# Fitting a minibinder to a DUF5675 domain-containing protein

How can a small helical protein cover oily side chains while satisfying the polar groups beside them? This site on a DUF5675 domain-containing protein mixes aromatic rings and leucines with asparagines, charged residues and exposed strand backbone. Burying the nonpolar parts is generally favorable, but a polar group taken out of water needs a new partner.

Target sequence: MKITLKRKFYGKTYTIGDLLIDGNFFCNTIEDKVRSLPLACPNTSIGIACKCKGKVYAQTAIPAGIYKVTMEYSPKFKRRLPLLHNVPHFIGILIHSGTTEKDSAGCIIIGVNSVKGKVLNSRNTSDALNLLLEKEKNITIEII

Starting binder, 63 residues: MSEEELQQVREQYRIFRRHGFSPRQFLNFLKQAYPDRYREMLDEVGSEEGIAEFVRRFDEEEQ

Folding the sequences together gives this model.
């Protein structure tokens, strides 16, 4: 299964996108602001917190690219959620429910972008995505 | 519903069907995540059973 996140609106504090599954529209996304980051991070490659100048803590979207995804238990959310692996500059990037970019530190929040700067019905959207993904063993996300 | 919104509903239905979910499971998703779209379909078609019949036509379009 290939998930595609197509970023379509680049705001001052948030980014809106469309989430596709195998080329078919599924839902909208909200992320933090997209910033210019180096292709690699010397710290997160060895499990240490990012110190790169271009990363603003809790206000930076993950780099564009292709990431492996697995369903993993999150103690914070008390449920299994999609985890992105080997994300430069970041550790622990999930796809999860929320309303605005302020609800995460670089994670991808899914829902319906029917209100400017927000996604709504996010928990219902997340539950549906997780139901689809639990059936899959090989998941990738491409962020473009 | 606009043409774009209807196309999105068709694509969402395709995802659910290709992953082994029934038209009813898809309609539950639509009702929960896209209630305005669901209501518009209900107003046009007249019943939940009618909506289920309407979306099954998308299966024919996949042929």
């Amino acid at each position: 299964m290939k998930i595609t996140l197509k970023r379509k609106f680049y705001g001052k504090t948030y980014t809106i996108g469309d989430l596709l599954i195998d080329g078919n529209f599924f839902c909208n996304t909200i992320e933090d602001k997209v910033r210019s980051l180096p292709l690699a991070c010397p710290n997160t490659s060895i499990g240490i917190a990012c110190k790169c100048k271009g990363k603003v803590y809790a206000q930076t979207a993950i780099p564009a690219g292709i990431y492996k995804v697995t369903m993993e238990y999150s103690p914070k959310f008390k449920r299994r959620l999609p985890l992105l692996h080997n994300v430069p500059h970041f550790i622990g990037i999930l796809i999860h429910s929320g309303t605005t970019e302020k609800d995460s530190a670089g994670c991808i929040i899914i829902g319906v972008n029917s209100v400017k700067g927000k996604v709504l019905n996010s928990r219902n959207t997340s539950d549906a995505l997780n139901l689809l993904l639990e059936k899959e063993k090989n998941i990738t996300i491409e962020i473009i | 519903m606009s043409e774009e919104e209807l196309q999105q509903v068709r694509e969402q239905y395709r995802i659910f069907r290709r992953h082994g979910f029934s038209p009813r499971q898809f309609l539950n998703f639509l009702k929960q995540a896209y209630p305005d779209r669901y209501r518009e379909m209900l107003d046009e078609v007249g019943s939940e059973e009618g909506i289920a019949e309407f979306v099954r036509r998308f299966d024919e379009e996949e042929q």

All structures and binding effects described here are computed predictions, not measurements. Each mutant is built on the best design so far, called the parent, and compared with it. Swaps are always in the binder, and target residues are marked as such.

## 1. E11Q/I15T/F21L

Problem: In helix 1, E11 lies against target N24 and F25, and I15 against target I21, N24, F26 and L132. Loop residue F21 covers target L131, L132 and K135. What does E11Q/I15T/F21L do?

Solution: Predicted binding is about the same, and the parent stays. Q11 preserves the glutamate's contacts, including a hydrogen bond to the target F25 backbone. T15 reaches only target I21 and L132, and binder L21 only target L132. The contacts do not explain why this thinner packing is tolerated.

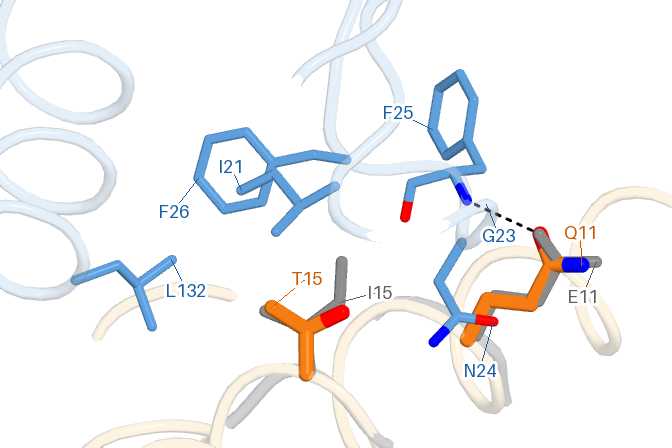
I15T and E11Q near target I21, N24, F25 and L132, with old side chains gray, new ones orange and target residues blue. In every panel, a dashed line is a polar contact in that particular model; a bond that most other predictions lack is treated as absent in the text.

## 2. Q32R/A33S

Problem: In helix 2, Q32 touches target N124 and shares a backbone hydrogen bond with it, while A33 has one with target N121. How does Q32R/A33S fare?

Solution: The modelled interface improves, and this mutant becomes the parent. Both backbone bonds remain, while R32 adds a hydrogen bond to target N124 and S33 adds one to target T125. Better pairing with this polar patch probably helps, though the two swaps cannot be separated.

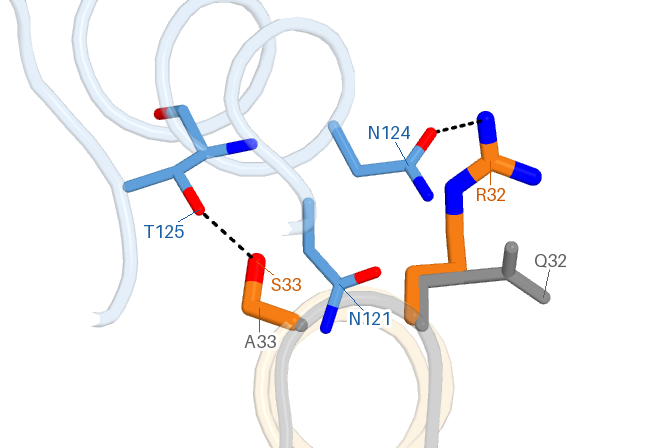
A33S and Q32R beside target N121, N124 and T125.

## 3. E11D/I15L/Y34F

Problem: E11 and I15 meet the strand around target N24, and loop residue Y34 rests on target V112. What follows from the chemically conservative E11D/I15L/Y34F?

Solution: Predicted binding is much weaker. D11 and L15 keep their partners and F34 adds target F25 and C27, but Q12 loses its packing against target F26 and R14 lets go of target N24. Small changes of shape may be unsettling neighboring residues.

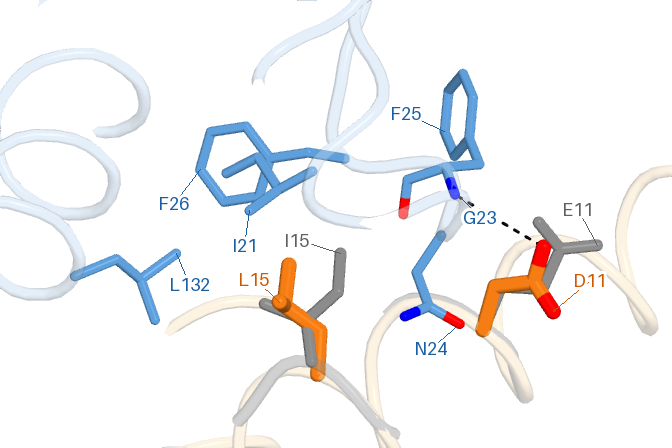
I15L and E11D with target I21, N24, F25, F26 and L132.

## 4. E11Q/Y34Q

Problem: E11Q/Y34Q neutralizes the acid beside target N24 and F25 and removes the ring on target V112. How do two glutamines compare?

Solution: The pair is expected to hurt. Q11 holds the same contacts, but Q34 only grazes target V112. S33 loses its bond to target T125, although P35 gains contact with target N121. Loosening around this loop may be the cost in this parent.

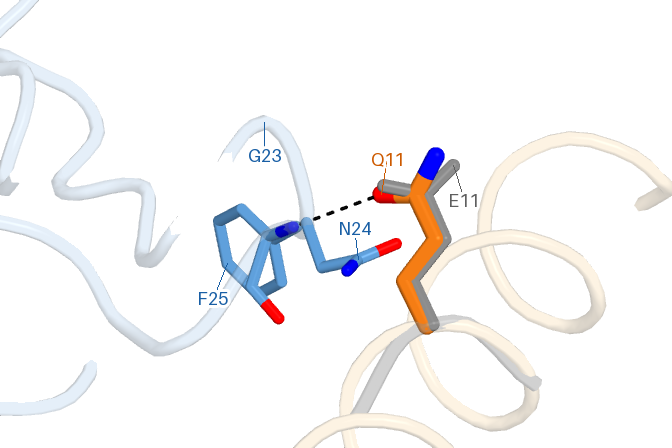
E11Q next to target G23, N24 and F25.

## 5. E11Q/Q12I/F21I

Problem: E11 and its helix neighbor Q12 hydrogen-bond to the backbone of target F25 and F26, respectively, while F21 covers target L131, L132 and K135. What happens with E11Q/Q12I/F21I?

Solution: The model sees little difference, so the parent is kept. Q11 retains its bond, I12 packs without one, and binder I21 still meets both target leucines. R32 loses its backbone bond to target N124, while Y34 gains a bond to the target F26 backbone and F29 reaches target T125. Gains and losses may cancel.

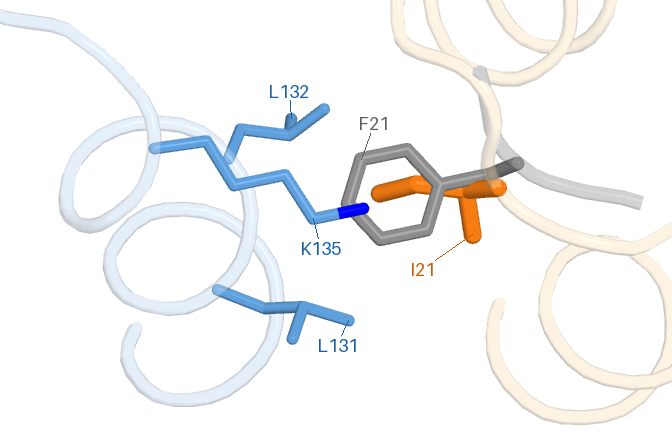
F21I beside target L131, L132 and K135.

## 6. F16I/F21V

Problem: F16 in helix 1 leans on target F26, and F21 on target L131, L132 and K135. What is the effect of trading both rings for branched side chains in F16I/F21V?

Solution: This mutant is far less likely to bind, by the model, and has no reliable placement on the target. Shrinking both residues plausibly leaves the hydrophobic patch underfilled.

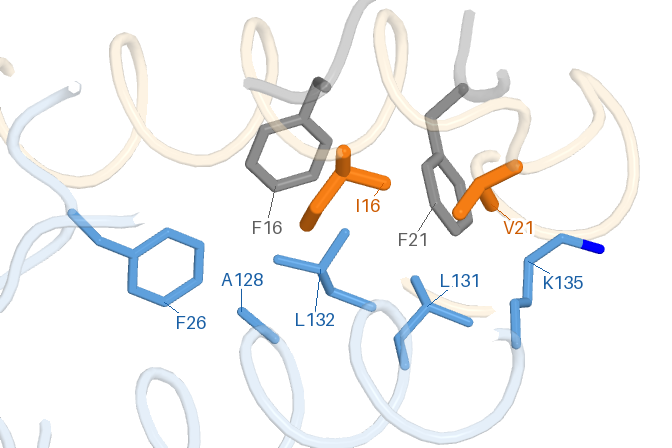
F21V and F16I with target F26, A128, L131, L132 and K135.

## 7. E11G/I15V/F16I

Problem: E11 contacts target N24 and F25, while I15 and F16 share target F26. How does helix 1 respond to E11G/I15V/F16I?

Solution: The modelled interface deteriorates sharply. V15 retains all four partners, but G11 hardly reaches the strand and I16 makes no lasting contact. Lost packing is a likely cause, and glycine may also destabilize the helix.

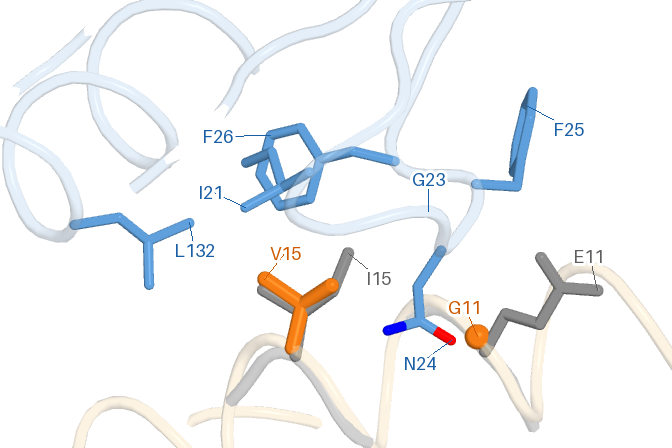
I15V and E11G near target I21, N24, F25, F26 and L132.

## 8. E11Q/H19K

Problem: H19 in helix 1 touches target M1 and L132, with hydrogen bonds to target K135 and E136. E11 still lies on target N24 and F25. What does E11Q/H19K bring?

Solution: Predicted binding is stronger, and both swaps are carried forward. K19 keeps the packing and forms a salt bridge with target E136, F16 gains target L132, and Q11 matches the old contacts. Lysine's hydrocarbon stem and positive tip seem suited to an oily surface edged by an acid, although H19K is not tested alone.

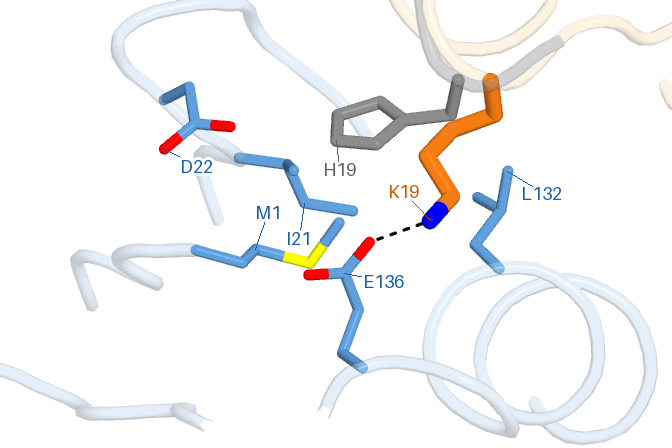
H19K among target M1, L132 and E136.

## 9. Q11T/F16M

Problem: Q11 lies along target N24 and F25, and F16 now spans target F26 and L132. Where does Q11T/F16M lead?

Solution: The mutant is predicted to bind far more weakly, with no dependable bound arrangement. Threonine may be too short for the backbone bond, and flexible methionine may be a poor substitute for a flat ring.

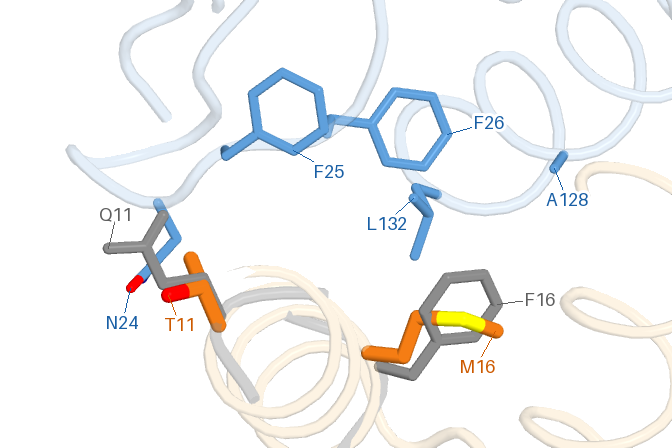
F16M and Q11T overlaid on the parent's pose, near target N24, F25, F26 and L132.

## 10. Q8F/R18Q

Problem: In helix 1, Q8 rests against target F25, while R18 just brushes target N24. Q8F/R18Q adds a ring and removes a charge. What results?

Solution: These swaps are expected to hurt badly, and the model cannot settle on a complex. Crowding near target F25 or altered electrostatics could contribute, but there are no contacts to confirm either.

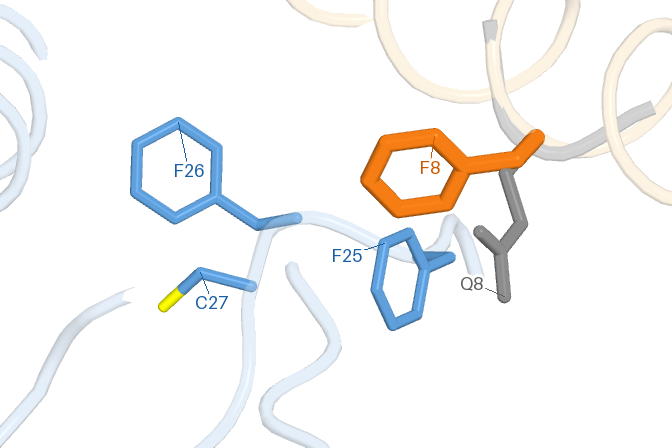
Q8F laid onto the parent's pose beside target F25, F26 and C27.

## 11. I15V/F21I

Problem: I15 sits among target I21, N24, F26 and L132, and F21 against target L131 and L132. How does the smaller but still nonpolar pair I15V/F21I perform?

Solution: Predicted binding is weaker. Binder I21 keeps both leucine contacts, but V15 no longer reaches target F26. Reduced hydrophobic bulk may matter, though mutant 1 tolerates smaller residues at both positions, so size is not the whole explanation.

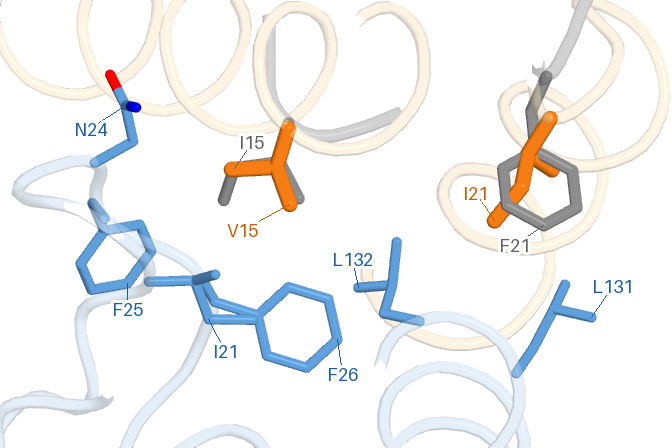
I15V and F21I with target I21, N24, F26, L131 and L132.

## 12. Q12D/I15W

Problem: Q12 packs against target F25 and F26 and bonds to the latter's backbone. I15 fits between target I21, F26 and L132. What comes of Q12D/I15W?

Solution: By the model, binding becomes much less likely, and no trustworthy pose emerges. Aspartate is shorter and lacks glutamine's hydrogen-bond donor, while tryptophan may be too large for the space. Either could be responsible.

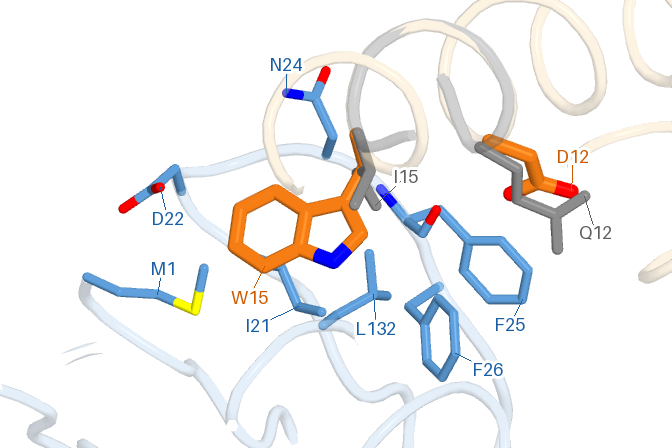
I15W and Q12D superposed on the parent's pose, with target I21, F25, F26 and L132.

## 13. S33A/Y34Q

Problem: S33 hydrogen-bonds to target N121 and T125. In this parent, Y34 touches target V112 and bonds to the target F26 backbone. What does S33A/Y34Q change?

Solution: Predicted binding holds roughly level, and the parent stays. Those hydrogen bonds disappear and Q34 makes only glancing contact, but A33 meets target N124 and P35 meets target N121. The new packing may compensate, and comparison with mutant 4 suggests that the effect of Y34Q depends on its surroundings.

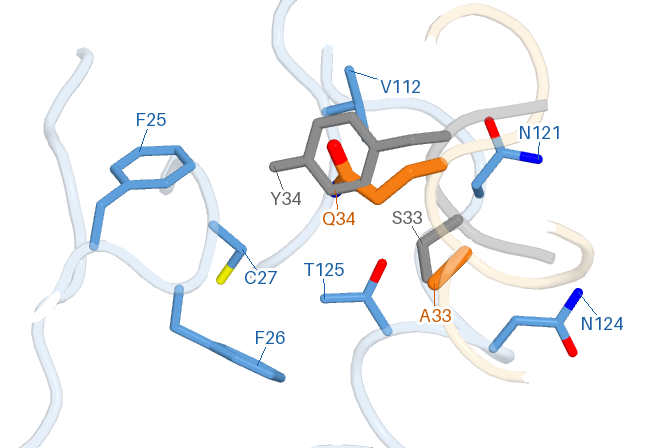
S33A and Y34Q near target F26, V112, N121, N124 and T125.

## 14. F21Y/P23A/V45Y

Problem: F21 covers target L131 and L132, whereas P23 in helix 2 and V45 in helix 3 have no persistent target partner. How does F21Y/P23A/V45Y compare?

Solution: It is predicted to bind more tightly and becomes the parent. Y21 covers the same leucines, and A23 and Y45 gain no steady partners, so the contacts leave the gain unexplained. An effect on the binder's own fold is possible, since alanine generally favors helices.

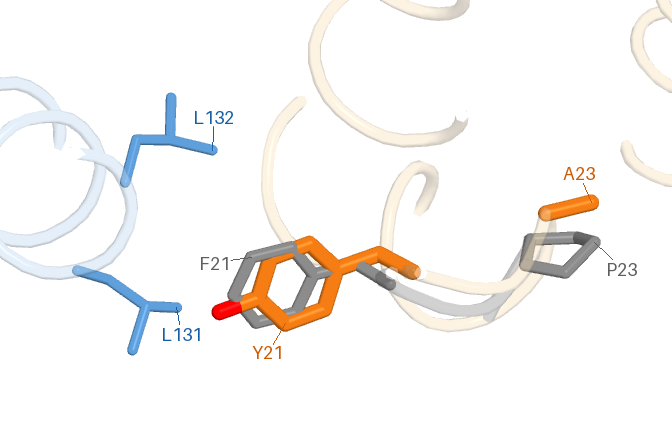
F21Y and P23A with target L131 and L132.

## 15. I15R/R32V/P35S

Problem: I15 contacts target I21, N24, F26 and L132, R32 bonds to target N124, and P35 in helix 3 skims target N121. What is the outcome of I15R/R32V/P35S?

Solution: Predicted binding is far weaker, with no convincing docked structure. Arginine probably brings charge into a largely oily site, and valine's side chain cannot hydrogen-bond to target N124. Each swap's share is unknown.

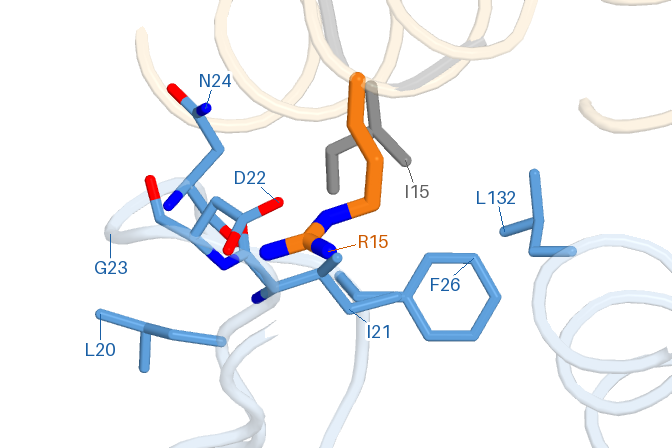
I15R placed on the parent's pose among target I21, N24, F26 and L132.

## 16. S2T/F26M/K31R

Problem: Binder S2 lies in the N-terminal loop, and binder F26 and K31 in helix 2. None consistently touches the target. What does S2T/F26M/K31R do?

Solution: The combination is expected to hurt greatly, and the model finds no secure binding position. Interface contacts offer no explanation. Binder F26 might support the fold that presents the binding surface.

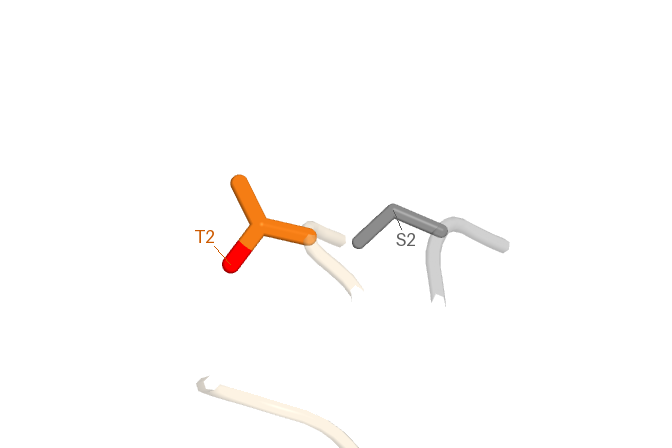
S2T overlaid on the parent's pose, with no target residue near enough to draw.

## What this target wants from a binder

The best design is mutant 14, which accumulates E11Q/H19K/F21Y/P23A/Q32R/A33S/V45Y. Its interface is modelled with confidence, and its predicted binding is much stronger than that of the starting binder.

Final sequence: MSEEELQQVRQQYRIFRRKGYSARQFLNFLKRSYPDRYREMLDEYGSEEGIAEFVRRFDEEEQ

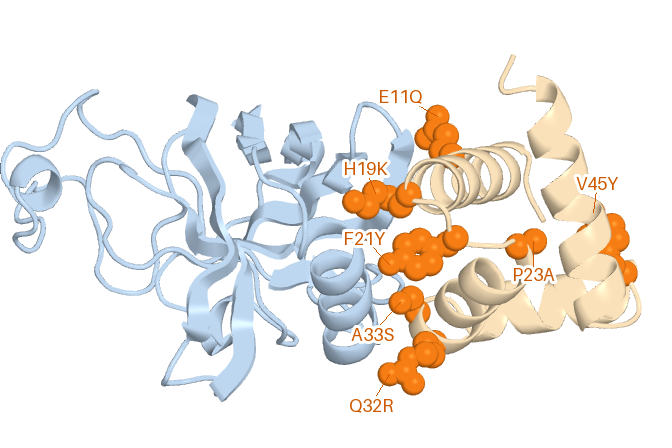
The final complex, with the target pale blue, the binder pale orange and side chains that differ from the start as orange spheres.

The predictions favor a hydrophobic center over target I21, F26, A128, L131 and L132, formed by isoleucine at binder position 15 and aromatic rings at 16, 21 and 29. Position 21 accepts leucine or isoleucine in some combinations. Every mutant replacing F16 does far worse in the model, though each carries other swaps too.

Around that center, they favor polar side chains that can reach a partner. Q11 and Q12 bond to the target's strand backbone, Q8 and R14 meet target F25 and N24, and K19 pairs with target E136. R32 and S33 engage target N124 and T125. The bonds from Q12 and S33 appear replaceable when other contacts form.

The predictions argue against combinations that shorten position 11, put a bulky or charged residue at 15, or shrink several central side chains including F16. They also counsel care away from the interface, where swaps accompany both a gain and a large loss in predicted binding.